# An antibody Fv against a Treponema MazG domain

The target is a Treponema protein containing the putative catalytic core domain of the NTP pyrophosphohydrolase MazG; the sequence here may represent just one domain. The site is largely helical, mixing aromatic and aliphatic side chains with many acidic ones.

Target sequence: MSETTDWETKKFNELFDDEIRVLTRRRENSKDCSIEDLQGTLDALYILEGNNIDGRSKVHEIALSASIAAYEKFIEDWKNEK

Starting Fv: VH: QVQLQESGPGLVKPSETLSLTCTVSGFSVSSRDSHWVRQAPGKGLEWLGVIYSDGGTIYNTPFTSRLTISVDTSKNQFSLKLSSVTAADTAVYYCARRDGSSLLHWGQGTLVTVSS VL: EIVLTQSPDFQSVTPKEKVTITCRASQSIWFSIHWYQQKPDQSPKLLIKHASIQQSGIPSRFSGSGSGTDFTLTINSLEAEDAATYYCQQIRNGRLTFGQGTKLEIK

Predicted complex (target, then binder):
Amino acid sequence: MSETTDWETKKFNELFDDEIRVLTRRRENSKDCSIEDLQGTLDALYILEGNNIDGRSKVHEIALSASIAAYEKFIEDWKNEK
Amino acid sequence: QVQLQESGPGLVKPSETLSLTCTVSGFSVSSRDSHWVRQAPGKGLEWLGVIYSDGGTIYNTPFTSRLTISVDTSKNQFSLKLSSVTAADTAVYYCARRDGSSLLHWGQGTLVTVSS
Amino acid sequence: EIVLTQSPDFQSVTPKEKVTITCRASQSIWFSIHWYQQKPDQSPKLLIKHASIQQSGIPSRFSGSGSGTDFTLTINSLEAEDAATYYCQQIRNGRLTFGQGTKLEIK
């Protein structure tokens, strides 16, 4: 039974959607929010992903991946509005 | 524009060290992690390892004892050394730069032949 | 640790047909699969990221789908220039692995 696989994918989607909502509100509510600031955070997430191989629970692994994907999509969509 | 270019000897003798350099232009070599990938003739892509901007490295398991990746920020370059080579190390070697969870920017590749 | 297995290894295809290439991961990678095209004597070119997000500048006939362990690259209405080898790739904890490749040739 592959319940873990179903749960992990559903969790990823939840966290991805949550991150998109957070980013949307931050952009709406902060005049200082910029693509450059978000890219800076995304770059730090890449380093974190590479540096903490042994210390991460499955849930935290999923959350990091979902945040990275959300930042990438949000930034790309924002760039394409121009 | 981000560009990557591999350079180094195209022929290396068995048991010697294969040494390649990747020159990066358009961006700082330290702004994103830098990767080496190789492809034996007629075969698939094989990831060798990565160096991060903080100097940390991860090597693919088969290469842990033979592979060194290093960076020279003053020249905007990163390098590969693979010791004790055999004919099995004959391949096209690519350098690549991460953009996101994928490798967006690749060099053109350089063939290295290991032969007596 | 994570193995990506592509299917088929090779396919002879006719222009304007729909082509489907699959990639299966040895454990769940959620949506973290990326697809590359490599033409002879060229470097790989990124097509699709995160299972389904098309890279900028890639023709709309390329699409990706799937989640968990099973992923698909679809070429809708194949063109002659699409003859190439296709690779899937994942990254986990800084380690990349590639599928073994799927070679497409035009009949």
């Amino acid at each position: 039974m592959s319940e873990t696989t179903d749960w992990e994918t559903k969790k990823f989607n939840e966290l991805f959607d949550d991150e998109i909502r957070v980013l949307t509100r931050r952009r709406e509510n902060s005049k200082d929010c910029s693509i450059e600031d978000l890219q800076g955070t995304l770059d730090a997430l890449y380093i974190l992903e590479g540096n903490n191989i042994d210390g991460r629970s499955k849930v935290h692994e999923i959350a990091l991946s979902a945040s990275i994907a959300a930042y990438e999509k949000f930034i790309e969509d924002w760039k394409n509005e121009k | 524009q981000v560009q990557l270019q591999e350079s180094g000897p195209g022929l290396v003798k068995p048991s010697e060290t294969l040494s390649l350099t990747c020159t990066v232009s358009g961006f700082s070599v330290s702004s994103r992690d830098s990767h080496w990938v190789r492809q034996a003739p007629g075969k698939g892509l094989e990831w060798l390892g990565v160096i991060y901007s903080d100097g940390g490295t991860i090597y693919n398991t088969p290469f842990t004892s033979r592979l060194t990746i290093s960076v020279d920020t003053s020249k905007n370059q990163f390098s590969l050394k693979l010791s004790s080579v055999t004919a099995a190390d004959t391949a096209v070697y690519y350098c690549a730069r991460r953009d996101g969870s994928s490798l967006l920017h690749w060099g053109q590749g350089t063939l290295v032949t290991v032969s007596s | 640790e994570i193995v990506l297995t592509q299917s088929p290894d090779f396919q002879s295809v006719t222009p304007k047909e729909k082509v489907t290439i699959t990639c299966r991961a040895s454990q769940s990678i959620w949506f973290s699969i990326h697809w590359y095209q490599q033409k002879p004597d060229q470097s790989p070119k990124l097509l699709i990221k995160h299972a389904s997000i098309q890279q900028s500048g890639i023709p709309s006939r390329f699409s990706g789908s799937g989640s968990g362990t099973d992923f698909t690259l679809t070429i809708n209405s194949l063109e002659a220039e699409d003859a190439a080898t296709y690779y899937c790739q994942q990254i986990r904890n800084g380690r990349l692995t590639f599928g073994q490749g799927t070679k497409l040739e035009i009949k």

All structures here are computed, and every statement about binding rests on a prediction rather than a measurement. Heavy- and light-chain residues carry the prefixes H: and L:, target residues carry none, and numbering is sequential along each chain, not an antibody scheme. Each step ranks a variant against the best design so far, which is replaced only when a variant outranks it.

## CDR-L1 and the heavy-chain arginines

Is predicted binding preserved in the H:G100W + L:W30T variant? No, it is greatly reduced. In the starting design, the backbone of H:Gly100 in CDR-H3 hydrogen-bonds to Tyr46, while L:Trp30 in CDR-L1 hydrogen-bonds to Glu8 and lies against Phe12, Glu61, Ile62 and Ser65. The variant cannot be placed reliably on the target. Tryptophan may crowd the space glycine occupies, and threonine may cover too little surface, but the two effects cannot be separated.

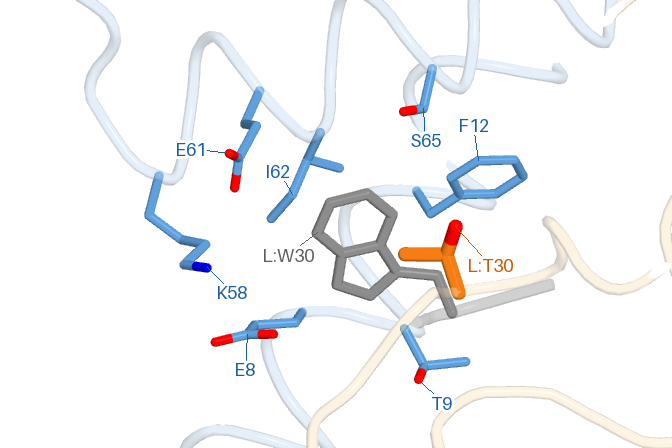
L:W30T laid onto the earlier pose, with the old side chain gray, the new one orange, and target residues including Glu8, Phe12 and Ile62 blue. Each close-up shows one of several predicted models, with close polar atoms joined by dashes; a bond that most other predictions lack is treated as absent in the text.

True or false: compared with the best design so far, L:W30F changes predicted binding very little. True. Phenylalanine keeps the contact with Phe12 and reaches Thr9, while giving up tryptophan's other contacts, including the Glu8 hydrogen bond. A smaller aromatic ring apparently suffices here. The starting design stays.

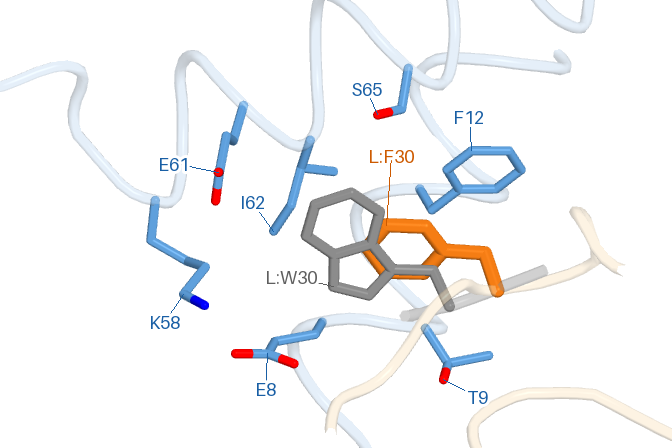
L:W30F with target residues including Glu8, Thr9 and Phe12.

Does the H:R98D + L:S56T variant gain or lose predicted affinity? It loses a great deal. H:Arg98 in CDR-H3 originally rests on Tyr46 and forms a salt bridge with Glu49, whereas L:Ser56 in CDR-L2 has no lasting contact. No dependable pose emerges for the variant. Placing a negative charge against an acidic surface is the likelier cause, although neither mutation is tested alone.

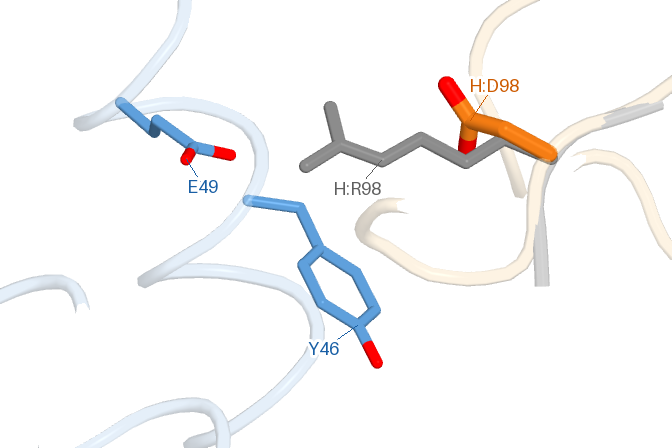
H:R98D laid onto the earlier pose, with Tyr46 and Glu49.

Which better describes H:R32Y + L:W30F, a stronger binder than the best design so far or a weaker one? A much weaker one, by prediction. H:Arg32 in CDR-H1 makes a salt bridge with Asp43 that tyrosine cannot reproduce, and the variant finds no convincing placement. Because L:W30F alone is tolerated, the evidence points to H:R32Y, by itself or in combination.

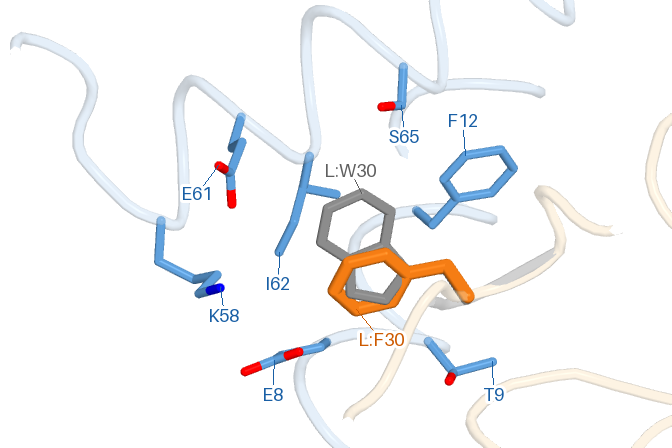
L:W30F laid onto the earlier pose, with target residues including Thr9, Phe12 and Ser65.

## Across the light-chain loops

How does L:S56H change binding? It leaves predicted binding about as it is. Neither serine nor histidine makes a persistent contact from this CDR-L2 position, which probably explains the tolerance. Elsewhere, the salt bridge from framework residue L:Lys49 to Glu76 drops out with no evident net cost. The starting design is still the reference.

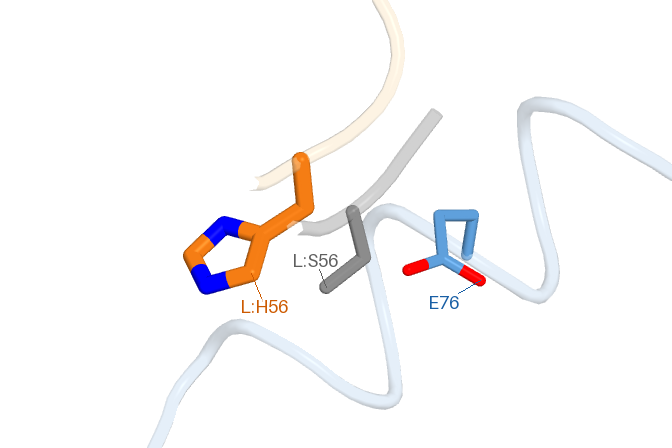
L:S56H with the target's Glu76.

What is L:S32K likely to do to binding? Enhance it, according to the prediction. L:Ser32 in CDR-L1 only grazes Ser65, whereas lysine reaches Phe12. Lysine's long hydrocarbon stem can pack against an aromatic ring, and its charge may suit the acidic site. Other contacts change too: H:Tyr52 gains a hydrogen bond to Glu49, while L:Phe31 leaves Thr9 and Asn13. L:S32K is carried forward.

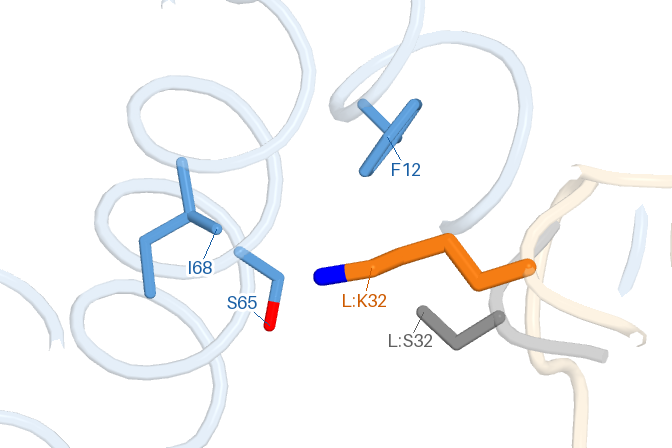
L:S32K with Phe12, Ser65 and Ile68.

Is predicted binding preserved when L:I91T is added? Yes, essentially. Both isoleucine and threonine merely brush Glu49 from CDR-L3, so this side chain seems to contribute little. Elsewhere, a salt bridge forms between L:Arg92 and Glu8 as the one between H:Arg98 and Glu49 disappears. The mutation is not kept at this step.

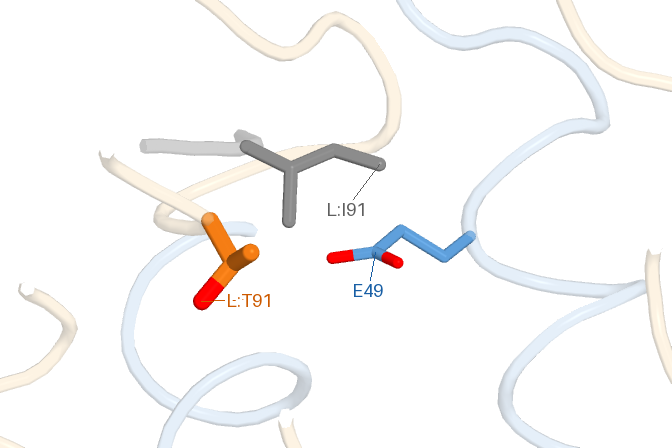
L:I91T with the target's Glu49.

True or false: L:N93S makes little difference to predicted binding. False; it improves. L:Asn93 in CDR-L3 contacts Ile53 and Glu61 and hydrogen-bonds to Arg56, while serine only skims Glu49 and Ile53, so the local contacts do not explain the gain. The smaller residue may let the Fv settle differently: H:Tyr52 now meets Ile47, H:Arg98 pairs with Asp43, and the H:Gly100 backbone hydrogen-bonds to Gln39, though other heavy-chain contacts are lost. L:N93S joins L:S32K.

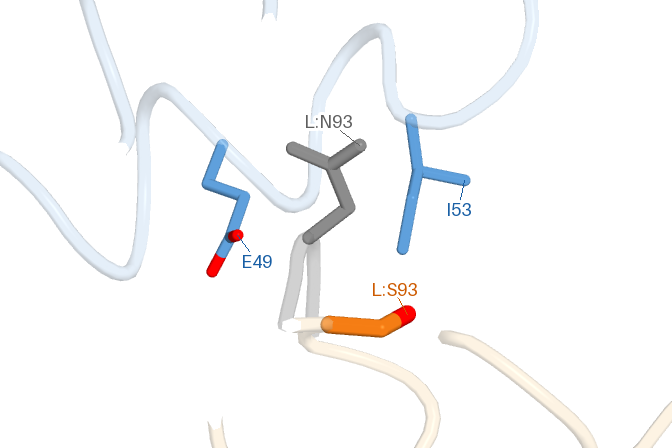
L:N93S with Glu49 and Ile53, the earlier binder laid onto the new pose.

## The heavy-chain loops and their light-chain partners

Does H:S101A + L:R95P gain or lose affinity? It is predicted to lose heavily. Beforehand, H:Ser101 in CDR-H3 sits against Glu72, and L:Arg95 in CDR-L3 holds a target loop by lying on Ile53 and pairing with Asp54. Afterward, there is no reliable pose. Alanine removes a hydroxyl, while proline removes a charge and restricts the backbone; either change, or both, could be responsible.

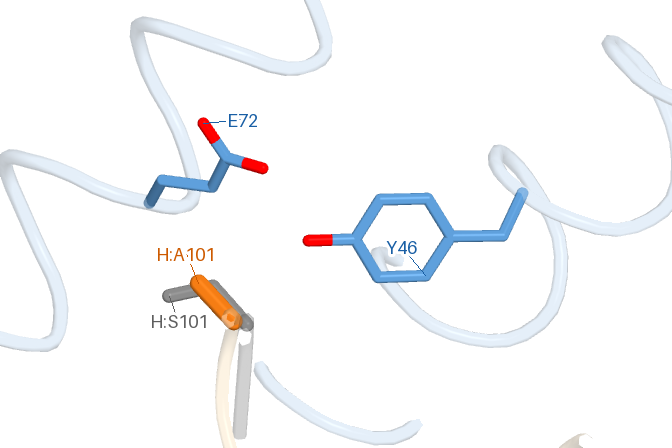
H:S101A laid onto the earlier pose, with Tyr46 and Glu72.

Is H:Y52H + H:I58P a stronger or a weaker binder than the best design so far? A far weaker one, as modelled. In CDR-H2, H:Tyr52 covers Tyr46, Ile47 and Gly50, and H:Ile58 covers Gly50 and Ile53. Their replacements retain only glancing contacts. Gly50 has no side chain, leaving a surface that bulky hydrophobic groups can lie against. Losing that cover plausibly matters, and proline may also distort the backbone, but each mutation's share is unknown.

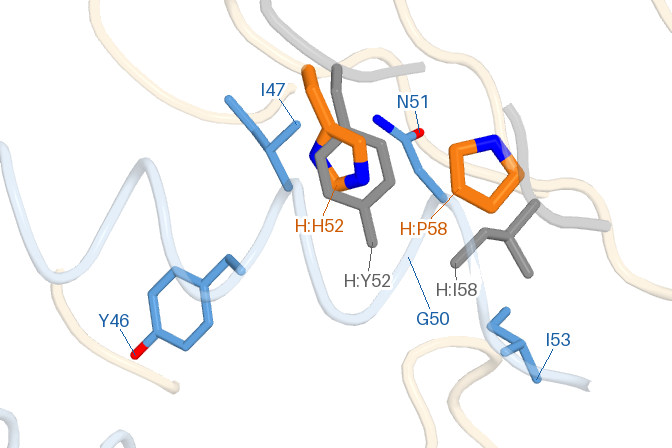
H:Y52H + H:I58P with Tyr46, Ile47, Gly50, Asn51 and Ile53.

Briefly, how does H:R32P + L:W30Y change binding? It erodes predicted binding. H:Pro32 loses the Asp43 salt bridge and finds no stable substitute. The Fv adopts a different pose, with L:Tyr30 against Lys58 and Glu61 instead of tryptophan's partners, Phe12 and Ser65. The result fits a role for both the salt bridge and the aromatic contact with Phe12, without isolating either.

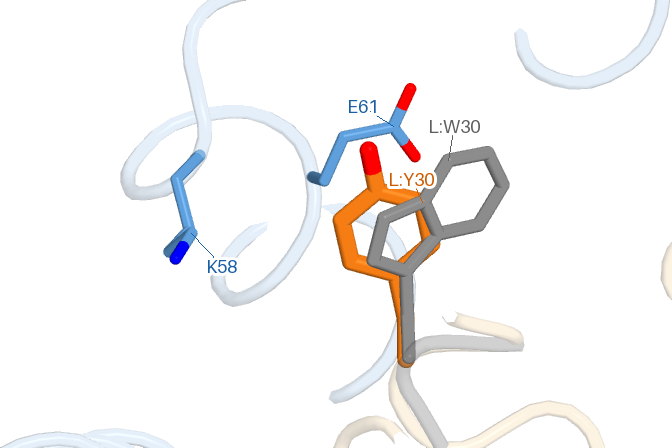
L:W30Y with Lys58 and Glu61, the earlier binder laid onto the new pose.

What is L:I91T likely to do now that L:Ser93 is present? Next to nothing, the prediction suggests. Isoleucine's marginal contact with Glu72 vanishes, and threonine has no regular partner. The H:Gly100 backbone switches from Gln39 to Tyr46, and H:Arg98 lets go of Asp43, while H:Arg32 meets Gln39 and H:Asp54 meets Ile47. These exchanges appear to balance, and the best design so far stands.

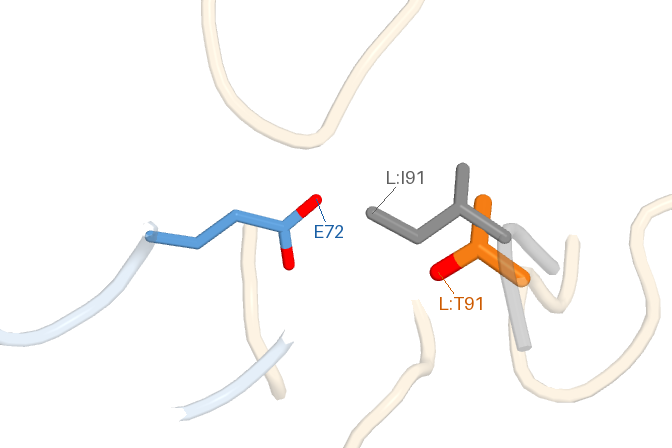
L:I91T with the target's Glu72.

Is predicted binding preserved in the H:I58L + L:I91T variant? Preserved and improved. H:Leu58 keeps isoleucine's contact with Ile53 but not with Gly50, and L:Thr91 just reaches Glu49. Since L:I91T alone changes little, the gain probably depends on H:I58L, alone or together with the threonine. Leucine's different branching may fit Ile53 better, but the contacts offer no clear explanation, and the shifts elsewhere largely repeat the previous step. Both mutations are carried forward.

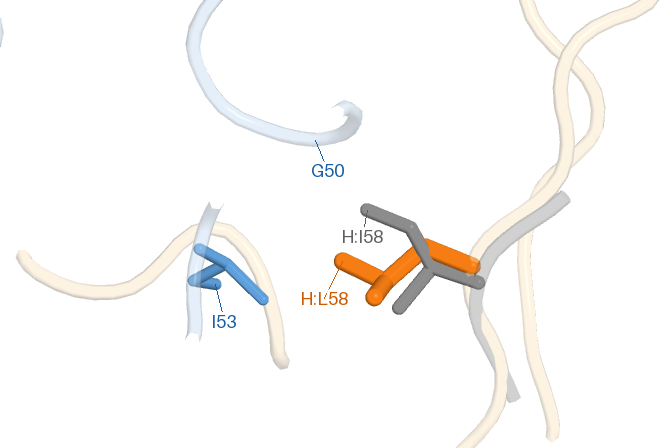
H:I58L with Gly50 and Ile53.

## CDR-L2 and CDR-L3

True or false: L:I53W changes predicted binding very little. False; it deteriorates sharply. L:Ile53 in CDR-L2 makes only faint contact with Lys73, whereas tryptophan presses against both Phe16 and Lys73. The pose shifts: L:Trp30 gains contacts with Glu8 and Glu61 but loses Thr9, L:Phe31 leaves Phe16, and H:Ser101 leaves Glu72. The large ring seems to win its contacts at the expense of the wider fit.

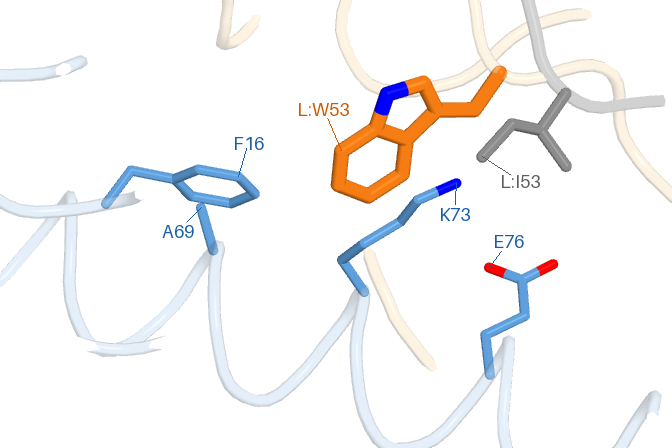
L:I53W with Phe16, Ala69, Lys73 and Glu76.

Does L:G94S gain or lose affinity? Its computed affinity falls steeply. L:Gly94 in CDR-L3 is only lightly in touch with the target's Glu49 and Ile53, yet the serine variant yields no trustworthy pose. Those contacts alone do not explain the loss. Glycine may permit a backbone turn that serine disfavors, or there may be no room for a side chain.

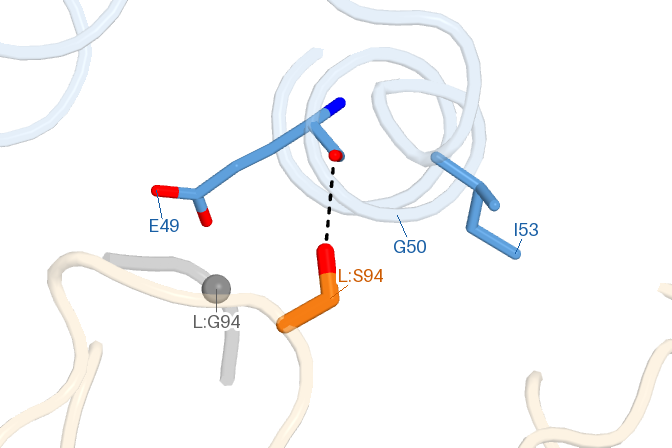
L:G94S laid onto the earlier pose, with Glu49, Gly50 and Ile53.

## The interface as a whole

The best design overall carries H:I58L + L:S32K + L:I91T + L:N93S. It ranks far above the start in predicted binding, and its interface is modelled with confidence.

Final Fv: VH: QVQLQESGPGLVKPSETLSLTCTVSGFSVSSRDSHWVRQAPGKGLEWLGVIYSDGGTLYNTPFTSRLTISVDTSKNQFSLKLSSVTAADTAVYYCARRDGSSLLHWGQGTLVTVSS VL: EIVLTQSPDFQSVTPKEKVTITCRASQSIWFKIHWYQQKPDQSPKLLIKHASIQQSGIPSRFSGSGSGTDFTLTINSLEAEDAATYYCQQTRSGRLTFGQGTKLEIK

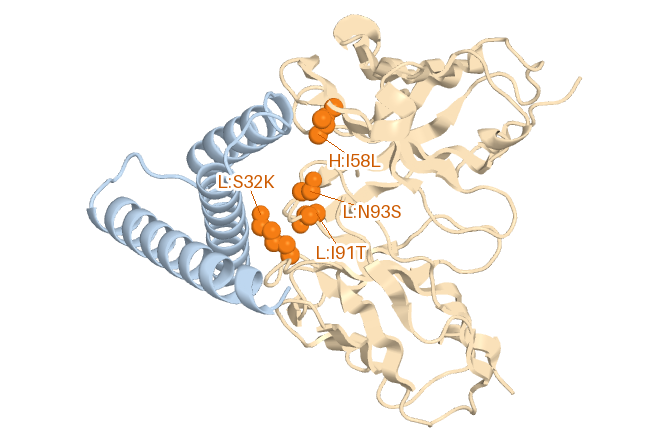
The final complex, with the target pale blue, the binder pale orange, and side chains that differ from the start as orange spheres.

Around the target's Phe12, the predictions favor aromatic rings and a long side chain from CDR-L1: tryptophan or phenylalanine at L:30, the untested L:Phe31, and lysine at L:32, which in the final model also packs against Ala69 and hydrogen-bonds to the Ser65 backbone. Over Tyr46, Ile47, Gly50 and Ile53, they favor hydrophobic cover from H:Tyr52 and H:Leu58.

The acidic residues are met by positive charges. In the final model, H:Arg32 pairs with Asp43, H:Arg98 with Glu72, L:Arg95 with Asp54, L:Arg92 with Glu8 and Glu61, and L:Lys49 with Glu76. H:Arg98 changes partners across the series, so its charge may matter more than any one pairing.

The predictions also favor small residues in the third loops: L:Ser93, L:Gly94 and, less certainly, H:Gly100 and H:Ser101. L:56 accepts histidine, and L:91 accepts isoleucine or threonine. The clearest things to avoid are tryptophan at L:53 and even a side chain as small as serine at L:94. Paired mutations further argue against removing the interface arginines, thinning the CDR-H2 cover, or putting proline into the contacting loops.